Side-chain changes in a minibinder against a Schaalia WXG100 protein

A long, mostly helical binding site poses a mixed chemical problem: a partner has to cover leucine, valine, isoleucine and methionine side chains while accommodating the charged residues beside them. The target here, a WXG100 family type VII secretion target from Schaalia, presents such a surface, along with a loop bearing aromatic residues. All structures and binding effects described below are inferred by computation, and none has been observed experimentally.

Target sequence: MHRAQRSKKGITMVSDHLSNIDEALAVLTRVQMRLSGVQSALATCSFGSWEGQAAQAAREERLHIVSEMGAMNESLNAAEMDFEECRNMLVSSAVTAF

Starting design, a minibinder of 75 residues: MLSKEEIKSMSVEERMEYVKQLKEEAEQTDKDIKEDVKEKLEVAEEKAEIDGGEGAKKEFEEMKKRILKAVKAYD

Here is the predicted structure of the unmutated complex.
């Protein structure tokens, strides 16, 4: 009785936690895909035919955007690794309980 | 980012709170992609109109189109 109730409650709580982690991973994946698309679009840009101070300023602004996107990409990749580790810990405990 | 050892030392409740925090940070990053890129492109476009001539303006308009399309593709 007591052991069976703890096992059932533990399975339900693990299932709810896995559902929440998978929802968060779906959000992360969508953001990663948007960022990748924007980075690809930025990579196709050439301002090589531009001259003058305003053209140089526009190229500098593009470089700032590229730098910011790179930092965002690194942060999202780190978050993905942490999500996977959290998920792995939860799955491992669930396998042990069965 | 935390190490695997730091994550392993957390309780289940602590890991779930960390997941929630990372989700919120990803949502903020998404907002930043949409707003920051849009704002910076508008600044660059204004400068292109002053200095760049018709060819540069067309190149910039095509880049802006591709970027906005990429932003909208995952809505």
């Amino acid at each position: 009785m007591h052991r069976a109730q703890r096992s059932k409650k533990g399975i339900t709580m693990v299932s709810d936690h896995l559902s929440n982690i998978d929802e968060a991973l779906a959000v992360l994946t969508r953001v990663q895909m948007r960022l990748s698309g924007v980075q690809s679009a930025l990579a196709t840009c050439s301002f090589g035919s531009w001259e003058g101070q305003a053209a140089q300023a526009a190229r500098e602004e593009r470089l700032h955007i590229v730098s910011e996107m790179g930092a965002m990409n690194e942060s999202l990749n780190a978050a993905e690794m942490d999500f996977e580790e959290c998920r792995n810990m939860l799955v491992s405990s669930a396998v042990t309980a069965f | 980012m935390l190490s695997k050892e730091e994550i392993k030392s957390m309780s289940v409740e602590e890991r779930m709170e960390y997941v929630k925090q990372l989700k919120e940070e990803a949502e903020q990053t998404d907002k930043d992609i949409k707003e920051d890129v849009k704002e910076k492109l508008e600044v660059a476009e204004e400068k292109a109109e002053i200095d760049g001539g018709e060819g540069a303006k067309k190149e910039f308009e095509e880049m802006k189109k591709r970027i906005l399309k990429a932003v909208k593709a995952y809505d």

The binder's long second helix runs along the target from His17 to the region of Trp50. Its first helix lies near target Glu85 and Met89, and its third runs back from target Trp50 toward Arg34. Each step mutates the baseline, meaning the best design so far, and is compared with it. Mutations always refer to the binder.

Step 1 is Asp51Thr. In the second helix, Asp51 rests against target Ala54 and hydrogen-bonds to the backbone of target Gln53 and Ala54. The variant ranks about the same as the baseline and is not kept. Threonine only grazes those two residues, which suggests that the aspartate's hydrogen bonds are dispensable or are offset by gains elsewhere, such as a salt bridge from binder Lys47 to target Glu61.

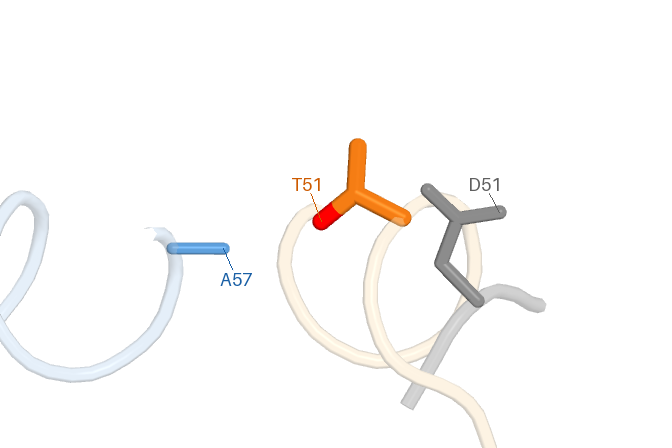
Asp51Thr near target Ala57, with the old binder laid onto the new pose; in close-ups the old side chain is gray, the new one orange and target residues blue. Here and below, any dashes link polar atoms that lie close in one sampled model; some don't hold up in repeat predictions, and the text doesn't count them.

Step 2, Leu2Tyr/Tyr74Asp, alters both terminal loops. The Leu2 backbone hydrogen-bonds to target Asp82, while Tyr74 lies against target Met33 and Arg34 and bonds to the arginine through its backbone. The pair ranks worse and is dropped. Tyr2 scarcely reaches Asp82, Asp74 contacts target Arg30 instead, and both backbone hydrogen bonds disappear. Looser attachment of the ends may be responsible, though the two mutations cannot be separated.

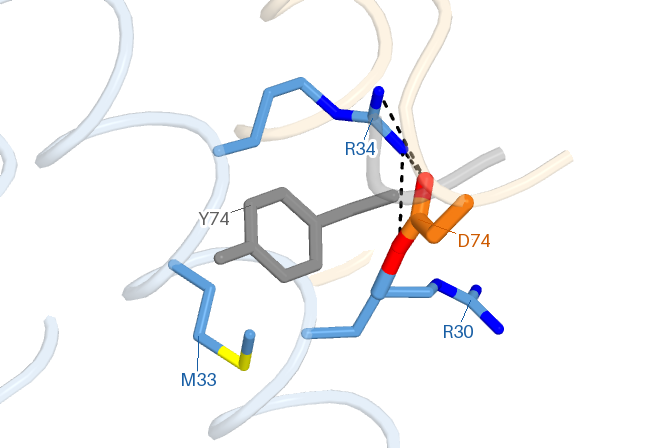
Tyr74Asp with target Arg30, Met33 and Arg34.

Step 3 is Met1Tyr/Glu59His. Met1 touches target Ala78 and Met81, and Glu59, in the third helix, skims the target loop around Phe47 and Trp50. The predicted effect is neutral, and the baseline stays. Tyr1 covers target Ser75, Ala78 and Ala79 and hydrogen-bonds to the Ser75 backbone, while His59 meets Phe47 and Trp50. Losses elsewhere, including the contact of binder Leu22 with target Ala79, may cancel these gains.

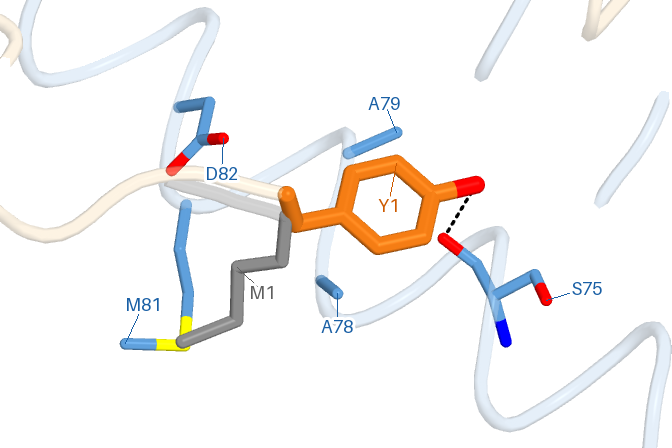
Met1Tyr with target Ser75, Ala78, Ala79, Met81 and Asp82.

Step 4, Asp51Arg, replaces the aspartate that bonds to the backbone of target Gln53 and Ala54. The charge reversal is predicted to be tolerated, without benefit, and is not adopted. Arginine lies along target Gln53 and Ala57, while binder Ala48 and Ala56 lose contact with target Trp50. Position 51 appears to need no particular charge.

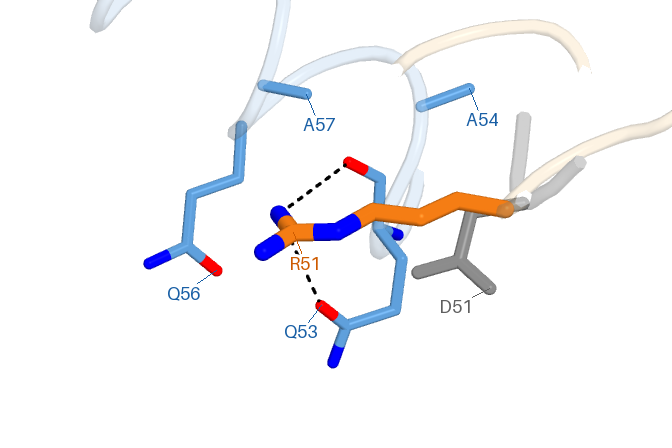
Asp51Arg with target Gln53, Ala54, Gln56 and Ala57, the old binder laid onto the new pose.

Step 5 combines two mutations in the second helix, Asp30Glu/Asp51Gly. Asp30 sits against target Val31 and forms a salt bridge with target Arg34, and Asp51 has its bonds to the target backbone. This design is predicted to bind far more weakly and is discarded. Glu30 keeps the same partners and the salt bridge, and Gly51 has almost no contact, much like the tolerated threonine, so the contacts do not explain the drop. Glycine may destabilize the helix, or the longer glutamate may fit with strain.

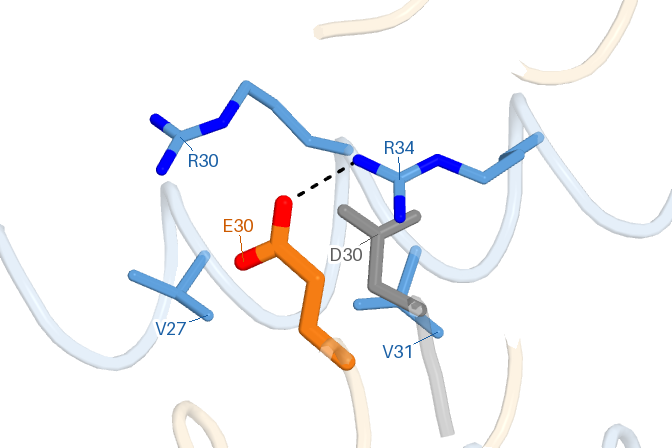
Asp30Glu with target Val27, Arg30, Val31 and Arg34.

In step 6, Lys4Pro/Met16Val replaces a first-helix lysine that touches target Glu85 and a second-helix methionine that spans target His17 and Ile21. The result ranks far worse and is set aside. Pro4 hardly meets Glu85, and Val16 reaches His17 but not Ile21. Lost hydrophobic contact could contribute, as could the constraint that proline places on the backbone.

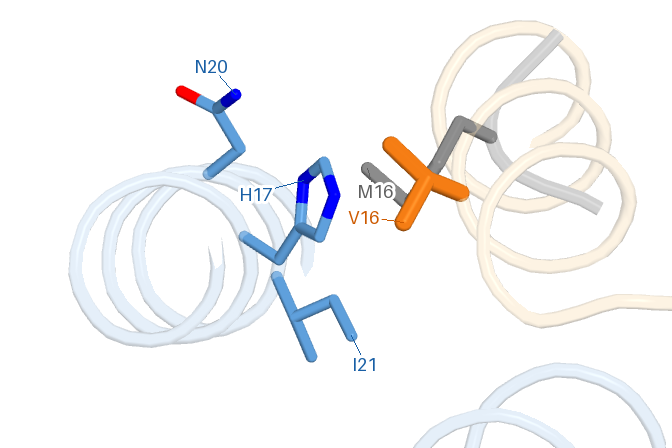
Met16Val with target His17, Asn20 and Ile21.

Step 7 is Glu27Tyr/Ala56Val. Binder Glu27 is in marginal contact with target Val27, whereas Ala56, in the third helix, sits against target Trp50 and hydrogen-bonds to it through the backbone. The predicted effect is strongly negative, so neither is kept. Tyr27 gains contact with Val27 and a hydrogen bond to target Glu23, but Val56 loses the bond to Trp50 and most of the packing. A branched side chain may be too bulky beside the tryptophan, although the tyrosine could share the blame.

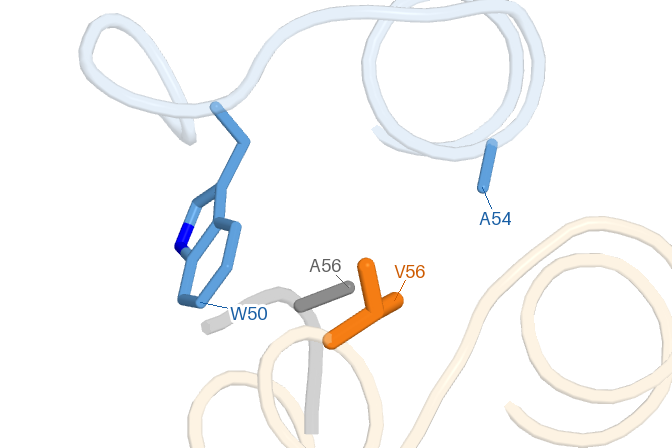
Ala56Val with target Trp50 and Ala54, the old binder laid onto the new pose.

Step 8 is Ala26Val/Asp51Gln. Ala26, in the second helix, touches only target Leu28, and Asp51 bonds to the backbone of target Gln53 and Ala54. The pair is predicted to bind better and becomes the baseline. Val26 reaches target Leu28, Val31, Leu76 and Phe83, while Gln51 only brushes the target. Fuller occupation of this hydrophobic pocket is a plausible reason, since valine adds two methyl groups among nonpolar neighbors, but no variant tests either mutation alone.

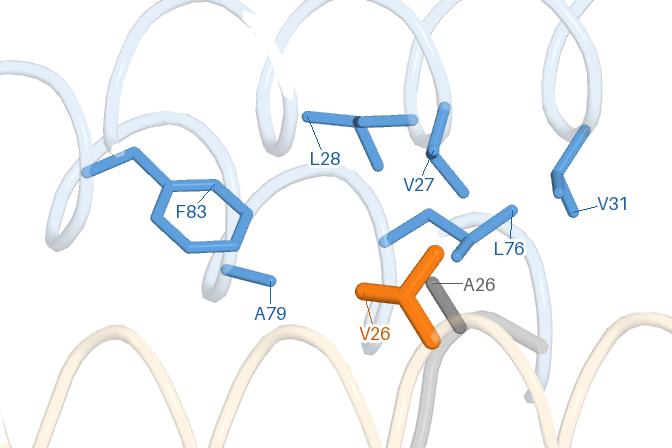
Ala26Val with target Val27, Leu28, Val31, Leu76, Ala79 and Phe83.

Step 9, Val19Ile/Val37Lys, changes two valines in the second helix. Val19 contacts target Ile21, Phe83 and Cys86, and Val37 contacts target Met69. The variant is predicted to bind worse and is not carried forward. Ile19 keeps the same partners, and Lys37 touches target Met69 and Met72 and forms a salt bridge with target Glu68. That bridge may not repay the cost of placing a charge among methionines, or isoleucine may crowd a site that valine already fills.

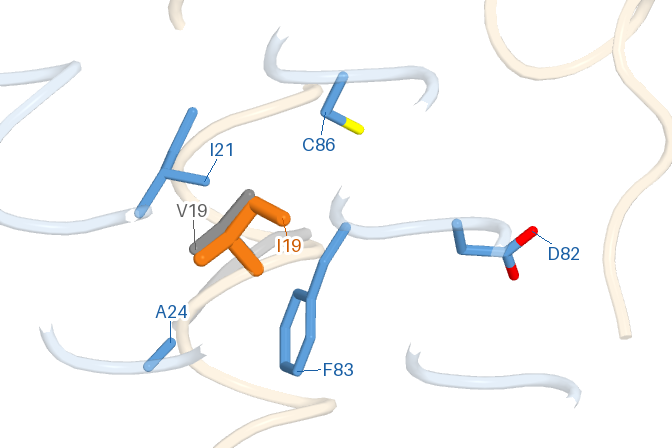
Val19Ile with target Ile21, Ala24, Asp82, Phe83 and Cys86.

Step 10, Glu39Arg, reverses the charge of a second-helix residue that has no lasting contact with the target. The ranking is essentially unchanged, and the baseline stands. Arginine finds no partner either, consistent with a position outside the interface.

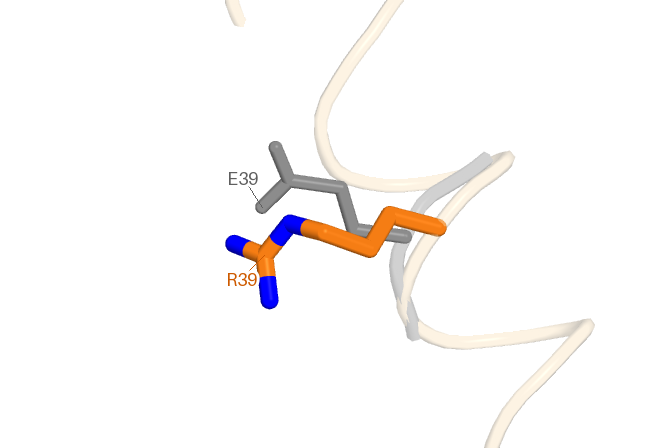
Glu39Arg, with no target residue near enough to be drawn.

Step 11 is Leu2Asn/Tyr74Gly. The backbones of Leu2 and Tyr74 bond to target Asp82 and Arg34, respectively, and the tyrosine also lies against target Met33 and Arg34. The mutations are predicted to be tolerated, with no gain, and are not retained. Both backbone hydrogen bonds survive, although the tyrosine's packing is gone. The contrast with step 2 suggests that these bonds matter more than the original side chains.

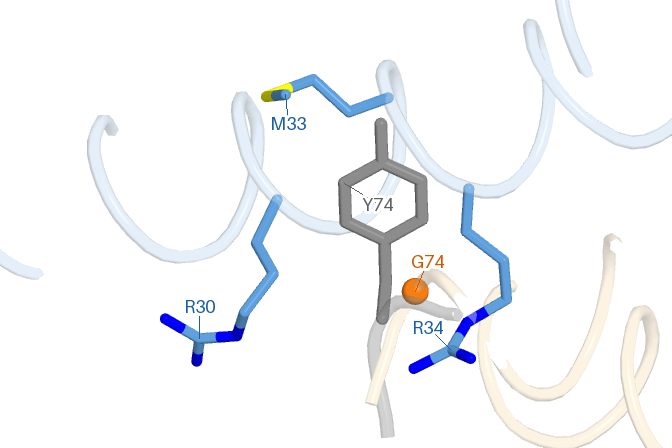
Tyr74Gly with target Arg30, Met33 and Arg34.

Step 12 is Asp30Phe/Glu59Thr. Asp30 contacts target Val31 and pairs with target Arg34, and in this baseline Glu59 rests on target Trp50. The combination is predicted to be severely damaging and is rejected. The complex cannot be modelled reliably, so no new contacts can be described. Phenylalanine cannot form the salt bridge and needs much more room. Together with step 5, this hints that position 30 suits a short acidic residue, though a second mutation clouds both comparisons.

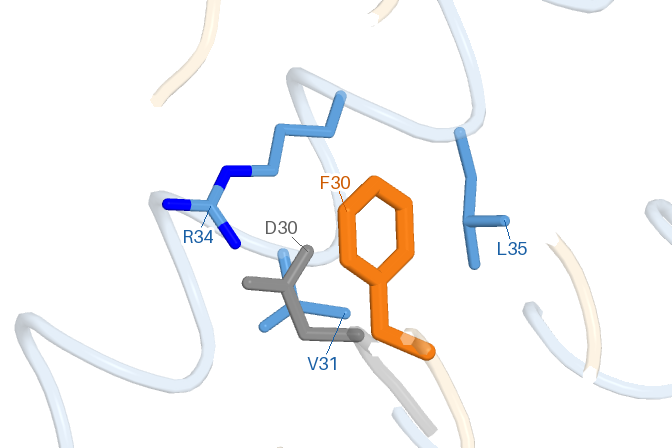
Asp30Phe with target Val31, Arg34 and Leu35.

Step 13 introduces Met1Phe/Lys34Trp. Met1 now touches target Ala78 and Ala79, and binder Lys34 lies against the similarly charged target Arg34. The design is predicted to bind about as well as the baseline, which remains in place. Phe1 adds contact with target Ser75, and Trp34 makes no persistent contact. Any relief of charge repulsion may be offset by lost packing, including that of binder Val26 with target Phe83.

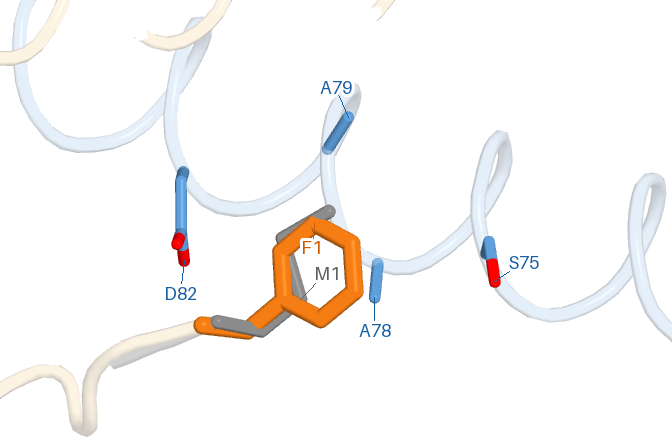
Met1Phe with target Ser75, Ala78, Ala79 and Asp82.

In step 14, the mutations are Gln51Asn/Arg66Glu. Gln51 lightly touches target Gln53, Ala54 and Ala57, and Arg66, in the third helix, skirts target Ala41, Thr44 and Cys45. The pair ranks level with the baseline and is not kept. Asn51 settles against Gln53 and Ala54, while Glu66 only just reaches Ala41. Neither side chain seems to contribute much in this setting.

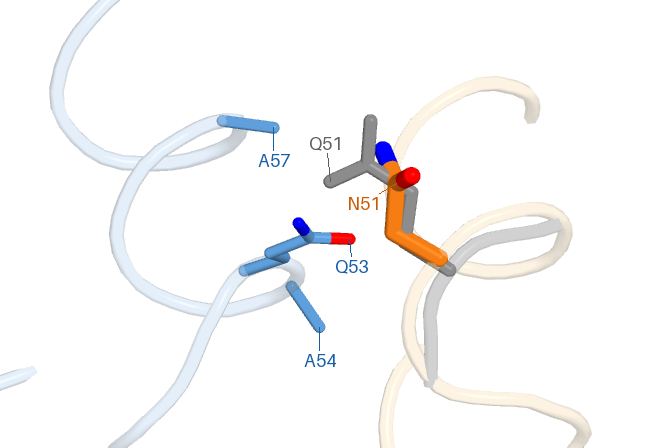
Gln51Asn with target Gln53, Ala54 and Ala57.

Step 15 is Lys40Phe, in the second helix. Lys40 lies against target Ile65 and Glu68 and forms a salt bridge with the latter. The variant is predicted to bind more tightly and becomes the baseline. Phe40 contacts target Leu42, Glu61, Arg62 and Ile65, and binder Lys47 gains contact with target Trp50. As the only mutation, it can take the credit. The ring probably buries more nonpolar surface, against Leu42, Ile65 and the carbon chains of the two charged residues, and this appears to outweigh the lost salt bridge.

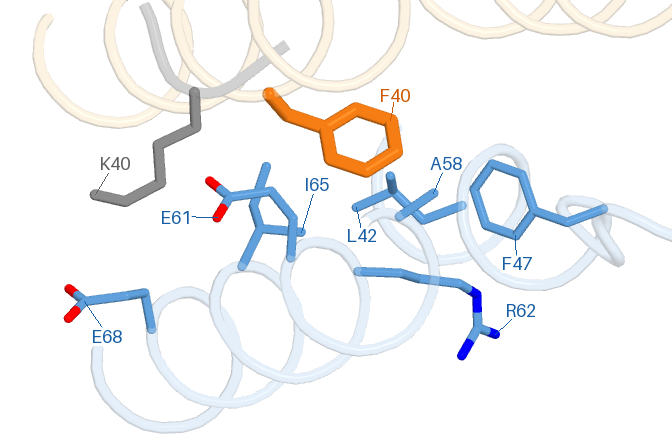
Lys40Phe with target Leu42, Phe47, Ala58, Glu61, Arg62, Ile65 and Glu68.

Step 16 is Met1Asn/Thr29Trp. Met1 touches target Ala78, and Thr29, in the second helix, contacts target Met72 and Leu76. Predicted binding hardly changes, and the baseline is retained. Asn1 adds a hydrogen bond to target Asp82, while Trp29 keeps Leu76 and exchanges Met72 for target Ser75. The larger ring seems to relocate the contact without improving the fit.

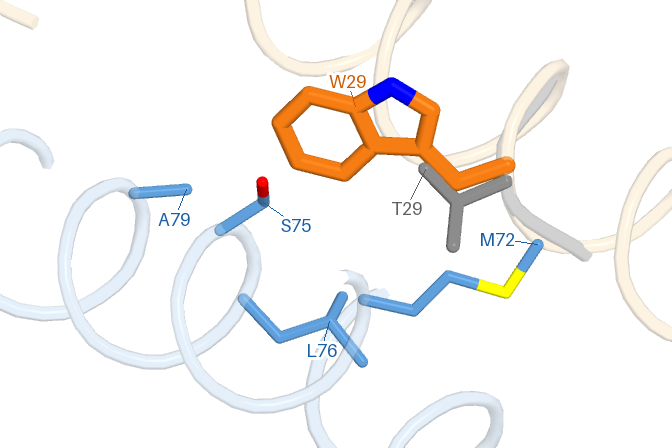
Thr29Trp with target Met72, Ser75, Leu76 and Ala79.

Step 17, Arg66Pro, replaces an arginine that hydrogen-bonds to target Thr44 in this baseline. The predicted effect is neutral, and the mutation is not adopted. Pro66 makes only slight contact with target Ala41, while binder Val71 gains contact with target Val38 and the backbone of binder Ala73 bonds to target Arg34. These gains may compensate for the lost bond, and the usual cost of proline in a helix is not evident in the ranking.

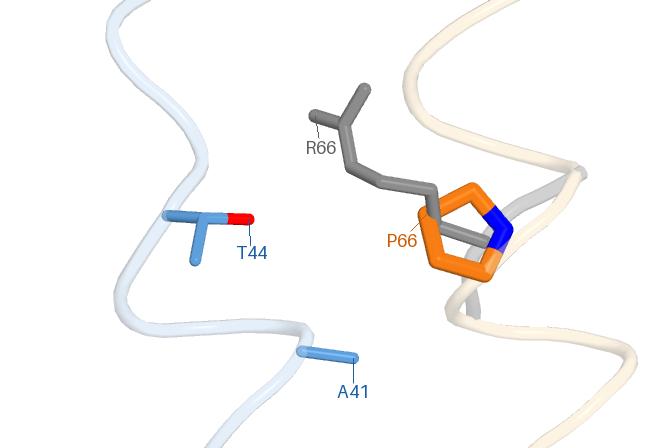
Arg66Pro with target Ala41 and Thr44.

The best design overall is the one from step 15, carrying Ala26Val/Lys40Phe/Asp51Gln. It ranks far better than the starting design, and its interface is predicted with confidence.

Final sequence: MLSKEEIKSMSVEERMEYVKQLKEEVEQTDKDIKEDVKEFLEVAEEKAEIQGGEGAKKEFEEMKKRILKAVKAYD

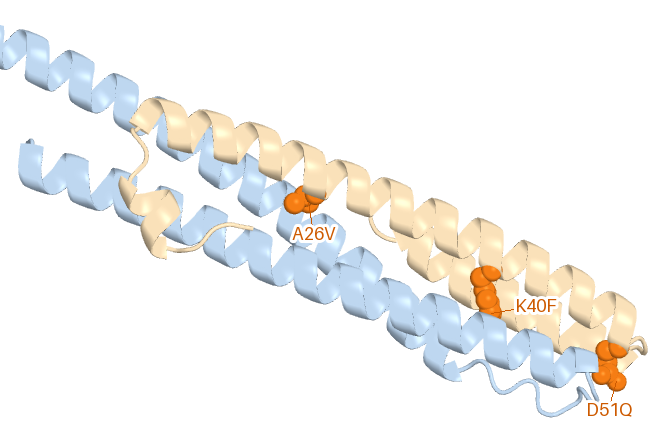
The whole final complex, with the target pale blue, the binder pale orange and the side chains that differ from the start as orange spheres.

Against this target, the predictions favor a long helix with nonpolar side chains sized to the available spaces. The clearest case is phenylalanine at binder position 40, beside target Leu42 and Ile65. Valine at position 26, among target Leu28, Val31, Leu76 and Phe83, is also favored, although it arrives together with Gln51. Binder Met16, Val19, Leu22, Ile33 and Val37 continue this hydrophobic stripe. Around it, the preferred design keeps Asp30 paired with target Arg34, a small Ala56 against target Trp50, and backbone hydrogen bonds from positions 2 and 74 to target Asp82 and Arg34. Binder Glu59 also hydrogen-bonds to the target loop from Ser46 to Trp50 in the final model, though its contribution there is untested.

The changes to avoid are inferred from paired mutations: larger residues at binder positions 30 and 56, proline at 4 with a shorter residue at 16, lysine at 37 with isoleucine at 19, glycine at 51, and terminal substitutions that break the backbone bonds. Binder positions 1, 39 and 66 accept the varied replacements tried, as does 51 apart from the glycine variant. Extra bulk or an added polar contact is not enough in itself, and the predictions favor filling the target's hydrophobic sites while preserving the close fits at its Arg34 and Trp50.